The site on this regulatory protein from Eubacteriales poses a problem of mixed chemistry. Nonpolar side chains from its strands and helices lie beside an arginine and two aspartates, so a binder must cover a greasy surface without stranding charges away from water. The binder here is a nanobody, with binding loops CDR1, CDR2 and CDR3.

Target sequence: MKFVDIGFGNIASAERILCIAAADSAPIRRMIQDARDRSMLVDACAGKKCRSVIVMDSDHVVTSAIEVNELREELRR

Starting nanobody: QLQLVESGGGLVQAGGSMRLSCAASRNVEDYFVGWHRQAPGKQRELVAKILYELTFYADSVKGRFTISRDNTKNTVYLQMNSLKVEDTAVYYCAASKLFGRGEYWGQGTQVTVSS

This is the structural model for those sequences.
């Protein structure tokens, strides 16, 4: 089982990550808010600017201050 | 209710290409829409799905298959390149909302890759 560092001491199981994207388009920001309203958001940005969004196979949405390209590189290992 | 209709399947030689279409009966912009496949004697597996900029591909198809959508036509496409005999299966279109219950499924379209 492989884990990926998503910032500030948080880790996520790579096997449970469905997909990732940058956190800067209007549809994605709307999705993040919808997740927050439903208590399905895991905010791992620790007060910094969120740069990426991770959708888990459980439908949880995770926001991270790590840029999407860095996450992609970590997942490729 | 949401109806999904697949088209584009058929017979193709190994190494060839094929494009599947999934037409939705209404707007699916906020749905994960994607493709599953089931080969004889195997369990149905997720092949690819798309929601906004988010895309997923199974490892077995990465680099060969591309999912895309045209929201003006309520249609999702699966472009399949470099086809292998192992890609032979019935391909099903499926749609589900993030945070929603239930899934909608098409009837399936046969893809047969001959050597």
């Amino acid at each position: 089982m492989k884990f990926v560092d998503i910032g500030f001491g948080n880790i996520a199981s790579a096997e449970r990550i469905l997909c990732i994207a940058a956190a800067d388009s209007a549809p994605i920001r709307r999705m993040i808010q919808d997740a927050r309203d439903r208590s399905m958001l895991v905010d791992a940005c620790a007060g910094k600017k969120c740069r990426s969004v991770i959708v888990m196979d459980s439908d949880h949405v995770v926001t991270s201050a790590i840029e999407v390209n860095e996450l992609r590189e970590e997942l490729r290992r | 209710q949401l109806q999904l209709v697949e088209s584009g399947g058929g017979l193709v030689q190994a190494g060839g290409s094929m494009r599947l279409s999934c037409a939705a009966s209404r707007n699916v912009e906020d749905y994960f829409v994607g493709w599953h496949r089931q080969a004889p004697g195997k369990q149905r597996e997720l092949v690819a799905k798309i929601l906004y900029e988010l895309t997923f591909y199974a490892d077995s198809v990465k680099g060969r298959f591309t999912i895309s959508r045209d929201n003006t036509k309520n249609t999702v496409y699966l472009q399949m390149n470099s086809l292998k005999v192992e890609d032979t299966a019935v391909y099903y279109c499926a749609a589900s909302k993030l945070f929603g219950r239930g899934e909608y499924w098409g009837q399936g379209t046969q893809v047969t890759v001959s050597s």

Structures and outcomes are computed rather than measured, with each change in binding reflecting how a structure prediction model scores that variant's interface. Numbering runs sequentially along each chain and follows no antibody scheme. Each step is compared with the parent, the best design up to that point.

## Step 1: Position 56

The replacement is F to Y at position 56 in CDR2, where phenylalanine rests against target L18. The variant is superior by the score and becomes the parent. Tyrosine keeps the same contact, which leaves the benefit of its hydroxyl unexplained.

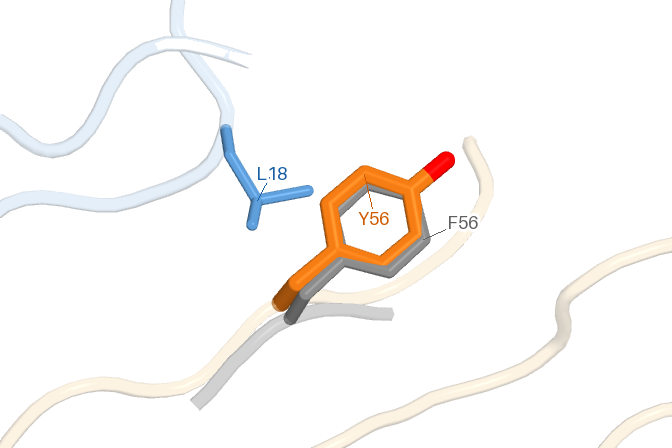
F to Y at position 56 beside target L18, with the old side chain gray, the new one orange and target residues blue. In every panel, a dashed line is a polar contact in that particular model; the text counts only contacts that most of the models share.

## Step 2: Position 55

Binder T55 only grazes target C19. Changing T to Y at position 55 is computed to be unfavorable, and threonine stays. Tyrosine gains a hydrogen bond to target R72, but accommodating the large ring may cost more than that bond returns.

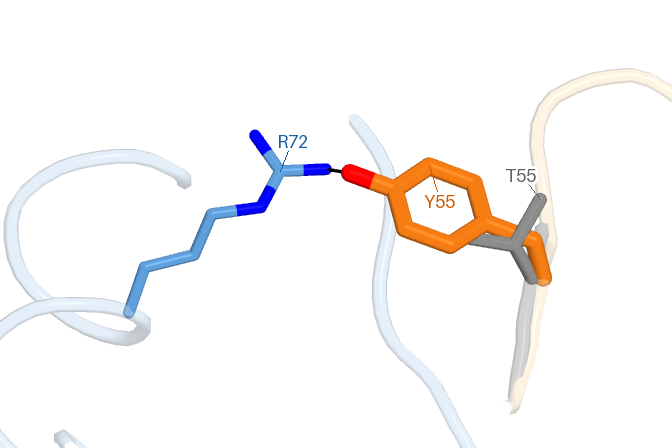
T to Y at position 55, with target R72.

## Step 3: Position 56

Y to M at position 56 exchanges the ring lying on target L18 for a flexible thioether. The result is far inferior by the score, and tyrosine is retained. No reliable binding arrangement emerges, suggesting that nonpolar character alone is insufficient here.

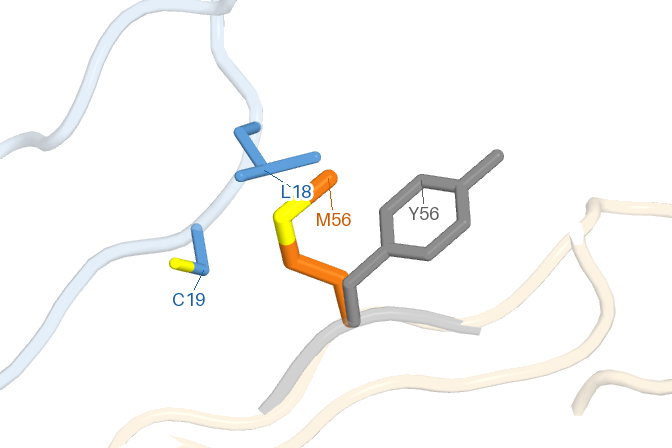
Y to M at position 56, overlaid on the parent's pose near target L18 and C19.

## Step 4: Position 49

Binder K49 also leans on target L18. The replacement K to I at position 49 is computed to be strongly unfavorable and is dropped. The nanobody's placement becomes uncertain, perhaps because branched isoleucine lacks the reach of lysine or its charged tip.

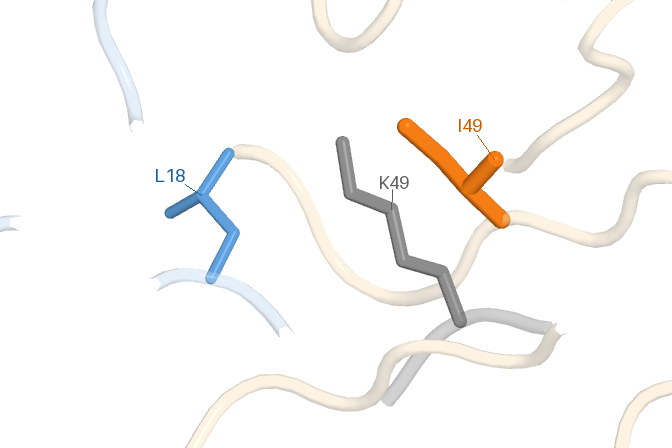
K to I at position 49, with target L18.

## Step 5: Positions 51 and 56

This step combines L to F at position 51, which brushes target M31, with Y to F at position 56, against target L18. The pair is far inferior by the score, and the parent stands. The complex cannot be modelled with confidence. Since the starting design accommodates F56, the added bulk at 51 is the likelier cause.

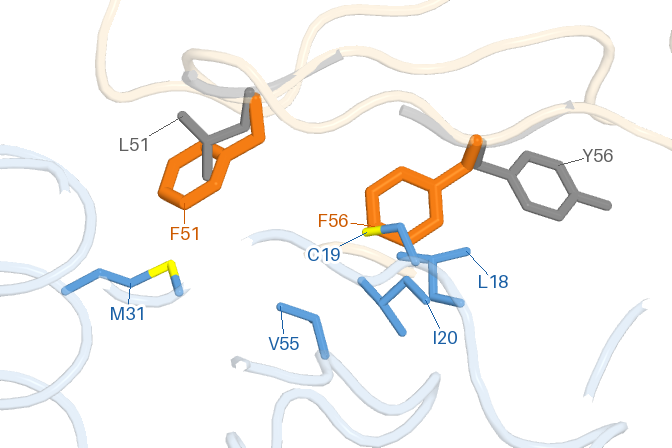
L to F at position 51 and Y to F at position 56, overlaid on the parent's pose near target L18, C19, I20, M31 and V55.

## Step 6: Positions 56 and 98

Y to N at position 56 accompanies L to H at position 98 in CDR3. The tyrosine meets target L18, and the leucine meets target M31 and D59. Together the replacements are computed to be highly unfavorable, and neither is kept. No dependable complex is predicted. Both make a packing residue more polar, but their effects cannot be separated.

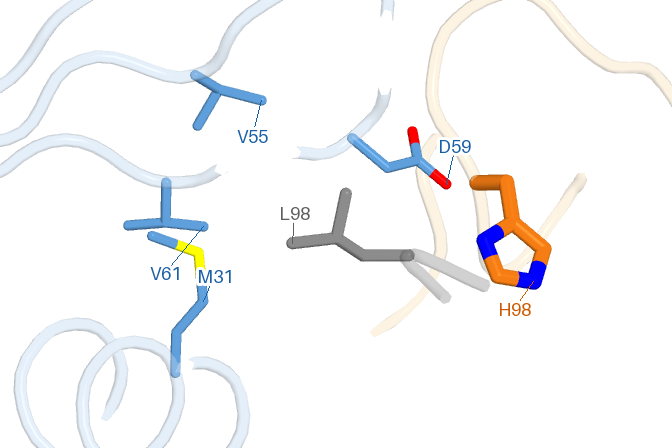
L to H at position 98, overlaid on the parent's pose near target M31, V55, D59 and V61.

## Step 7: Positions 51 and 56

L to V at position 51 shortens a side chain that skims target M31, while Y to Q at position 56 removes the ring on target L18. By the score this variant is greatly inferior, and it is set aside. Its position on the target is unresolved. Losing the ring could suffice, given step 3, although valine may contribute.

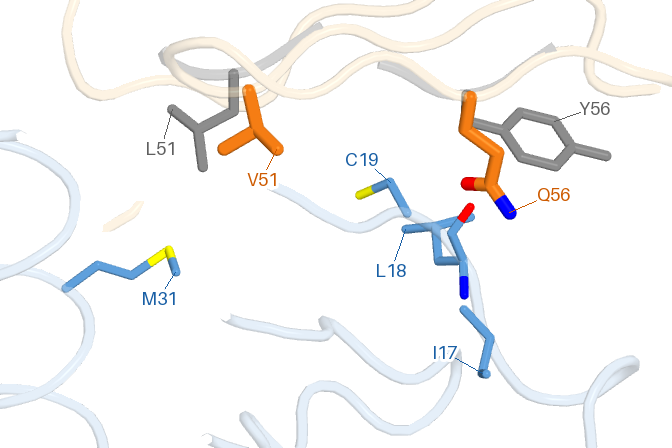
L to V at position 51 and Y to Q at position 56, overlaid on the parent's pose near target I17, L18, C19 and M31.

## Step 8: Positions 96 and 101

S to K at position 96 and R to G at position 101 alter two CDR3 residues with no consistent target contact. The outcome is computed to be about neutral, so the parent remains. K96 just reaches target D59, and G101 stays out of contact. Meanwhile binder F99 loses its packing and backbone hydrogen bond with D59, and binder F32 loses target L18. These losses may offset a weak new attraction.

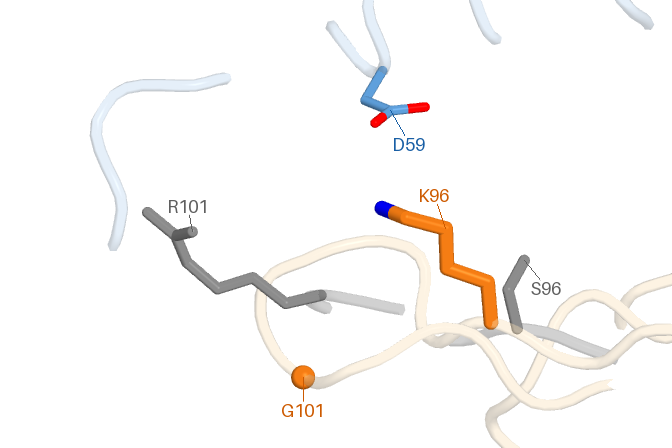
S to K at position 96 and R to G at position 101, with target D59.

## Step 9: Position 52

Binder Y52 lies across the target's helical residues P27, I28 and M31. With Y to I at position 52, the design is far inferior by the score and is discarded. No convincing pose remains; a compact, branched side chain probably cannot span this surface as a ring does.

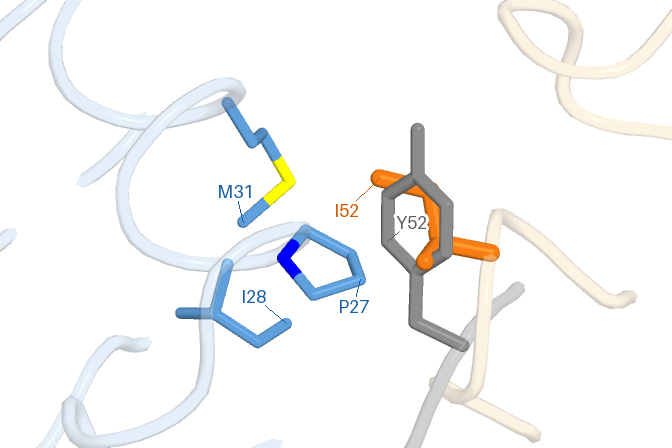
Y to I at position 52, with target P27, I28 and M31.

## Step 10: Position 56

Y to L at position 56 puts an aliphatic group in place of the ring touching target L18. This is computed to be very unfavorable, and tyrosine stays. As with methionine, the binding geometry is uncertain, which points to a need for a flat aromatic face.

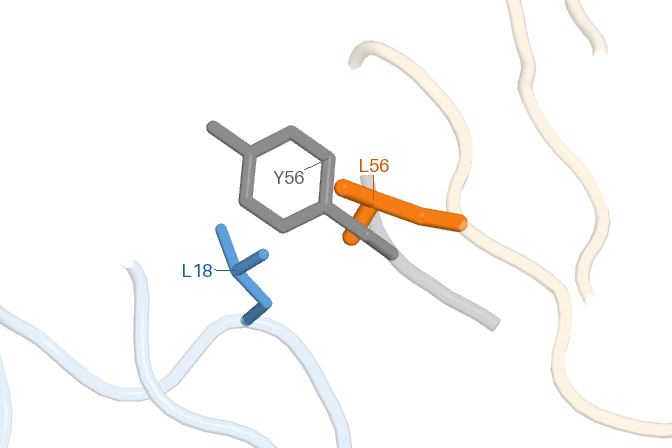
Y to L at position 56, with target L18.

## Step 11: Position 32

In the parent, F32 of CDR1 covers target L18, C19 and V55. Changing F to N at position 32 gives a design that is much inferior by the score and is not kept. It has no well-defined pose, plausibly because a small amide is a poor partner for these nonpolar strand residues.

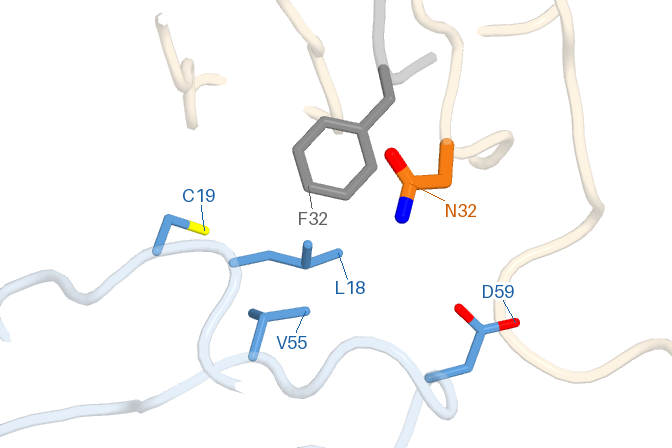
F to N at position 32, with target L18, C19, V55 and D59.

## Step 12: Position 54

Binder L54 nestles among target C19, I20, A21, I28, M31 and V55. The replacement L to N at position 54 is computed to be strongly unfavorable, so leucine remains. The variant cannot be placed reliably. Asparagine resembles leucine in outline, but burying its amide here would probably sacrifice hydrogen bonds to water with little compensation.

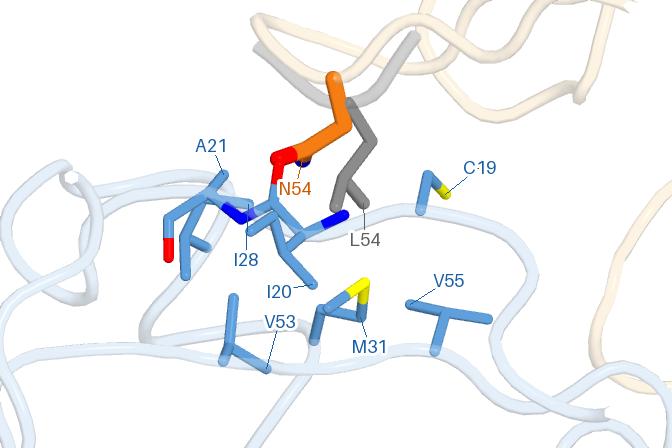
L to N at position 54, overlaid on the parent's pose among target C19, I20, A21, I28, M31, V53 and V55.

## Step 13: Positions 96 and 100

S to R at position 96 is paired with G to E at position 100; neither original residue steadily touches the target. The combination is computed to be favorable and becomes the parent. R96 forms a salt bridge with target D59, while E100 lightly contacts target R38 and D59. The salt bridge is a plausible source of the gain, but neither replacement is tested alone.

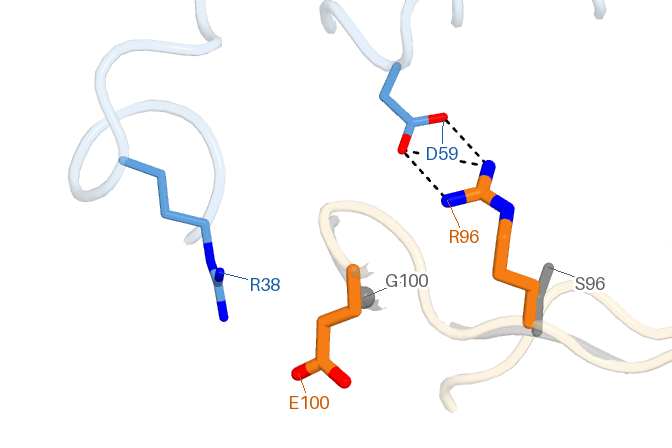
S to R at position 96 and G to E at position 100, with target R38 and D59.

## Step 14: Position 55

T to I at position 55 changes the residue that grazes target C19. This design is superior by the score and is carried forward. The contact remains marginal and does not explain the gain. Unlike tyrosine, isoleucine keeps threonine's branching near the backbone, which may suit the local structure while adding nonpolar surface.

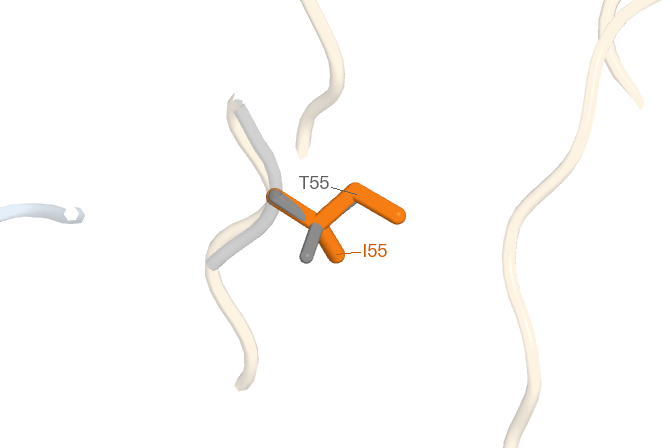
T to I at position 55, with no target residue close enough to draw.

## Step 15: Position 103

E to S at position 103 removes a CDR3 charge that has no regular partner on the target. The score is essentially unchanged, and the parent is kept. Serine finds no partner either, consistent with a position outside the interface.

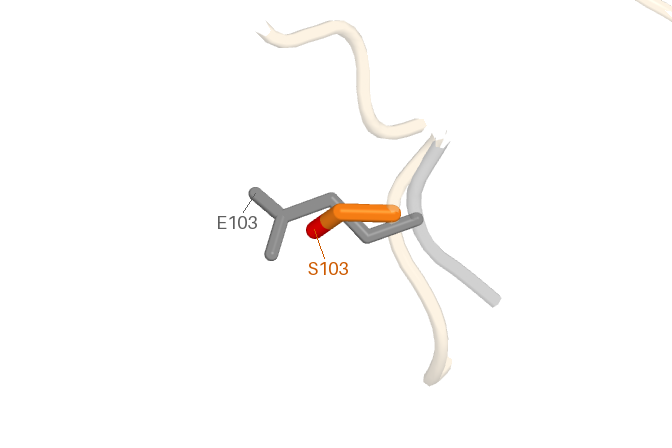
E to S at position 103, with no target residue near enough to show.

## Step 16: Position 102

Binder G102 makes no lasting contact with the target. G to D at position 102 is computed to be roughly neutral and is not adopted. Aspartate also stays clear, and its charge presumably remains in water.

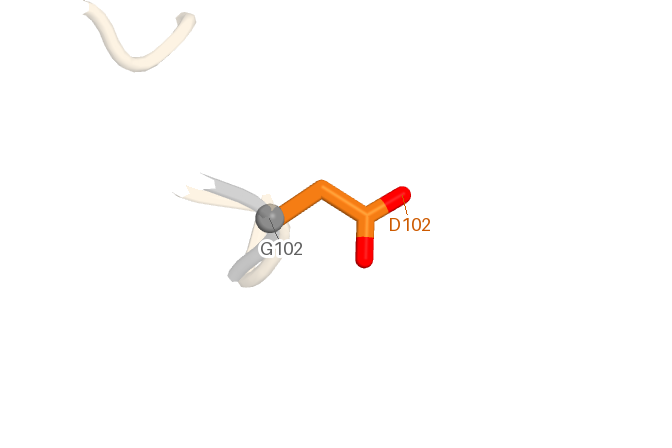
G to D at position 102, with no target residue within drawing range.

## Step 17: Position 54

L to F at position 54 enlarges the side chain surrounded by target C19, I20, A21, I28, M31 and V55. The variant is inferior by the score, and leucine is retained. Phenylalanine keeps these neighbors and adds target V53, while binder E53 gains contact with target I28. More contact need not mean a better fit, and the ring may crowd the pocket.

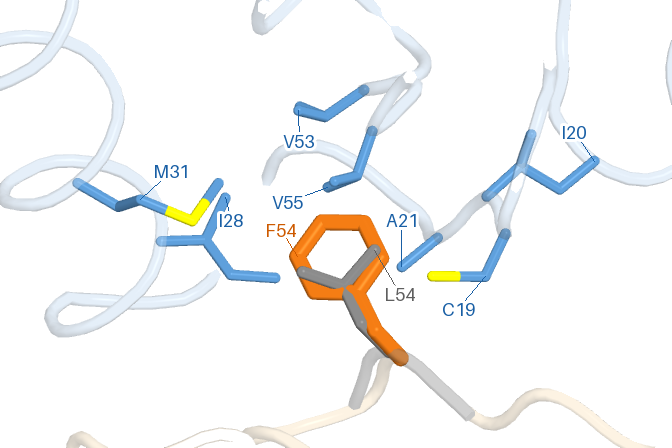
L to F at position 54, among target C19, I20, A21, I28, M31, V53 and V55.

## Step 18: Position 52

Y to F at position 52 takes the hydroxyl off the ring covering target P27, I28 and M31. The two designs are about equal by the score, so tyrosine stays. Phenylalanine preserves those contacts. Set beside the isoleucine variant, this suggests that the ring matters and the hydroxyl is dispensable.

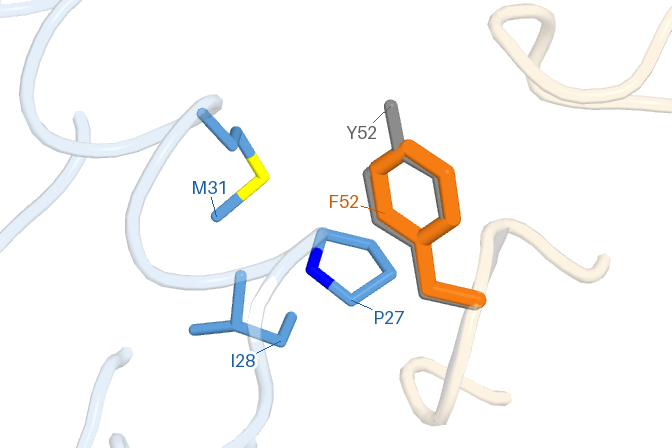
Y to F at position 52, with target P27, I28 and M31.

## Step 19: Positions 54 and 98

L to I at position 54 reshapes the residue in the pocket between the target's strands and helix, and L to P at position 98 alters the one against target M31 and D59. The pair is computed to be highly unfavorable, and the parent stands. No trustworthy pose results. Shifted branching could spoil the pocket fit, proline could distort CDR3, or both could contribute.

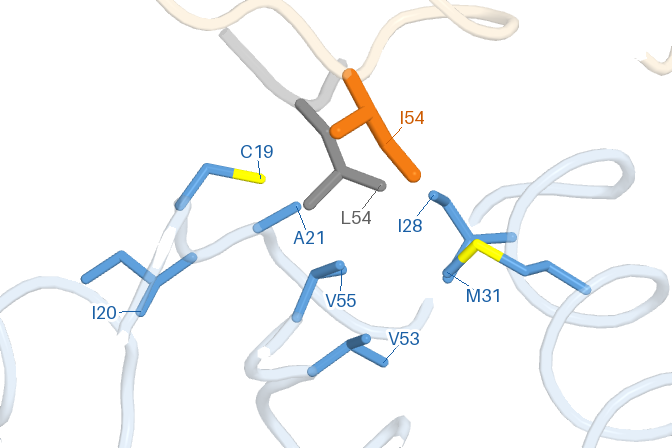
L to I at position 54, among target C19, I20, A21, I28, M31, V53 and V55.

## The resulting design

The best design comes from step 14 and is far superior to the start by the score, with a confidently predicted interface. It carries F to Y at position 56, S to R at position 96, G to E at position 100 and T to I at position 55.

Final nanobody: QLQLVESGGGLVQAGGSMRLSCAASRNVEDYFVGWHRQAPGKQRELVAKILYELIYYADSVKGRFTISRDNTKNTVYLQMNSLKVEDTAVYYCAARKLFERGEYWGQGTQVTVSS

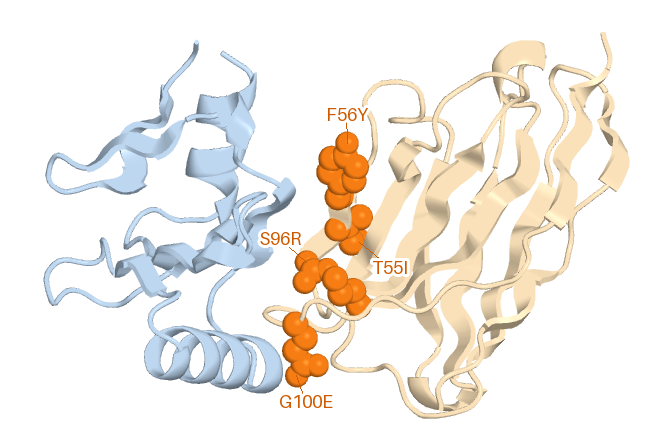
The whole final complex, with the target pale blue, the binder pale orange and side chains that differ from the start as orange spheres.

The predictions favor a closely fitted nonpolar core. Leucine at binder position 54 fills the pocket, phenylalanine at 32 covers the strands, and tyrosine or phenylalanine at 52 spans the helix. Target L18 is best served by lysine at 49 and a ring, preferably tyrosine, at 56. Isoleucine is preferred at 55. Binder L98 and F99 extend the packing and E53 hydrogen-bonds to target S25, although their individual contributions are untested. Near target D59 and R38, the predictions favor binder R96 and E100 together.

They disfavor small polar groups at binder positions 32 and 54, nonaromatic side chains at 52 and 56, isoleucine at 49, and rings at 54, 55 and probably 51. Changing the charge at 102 or 103, away from the target, makes little predicted difference.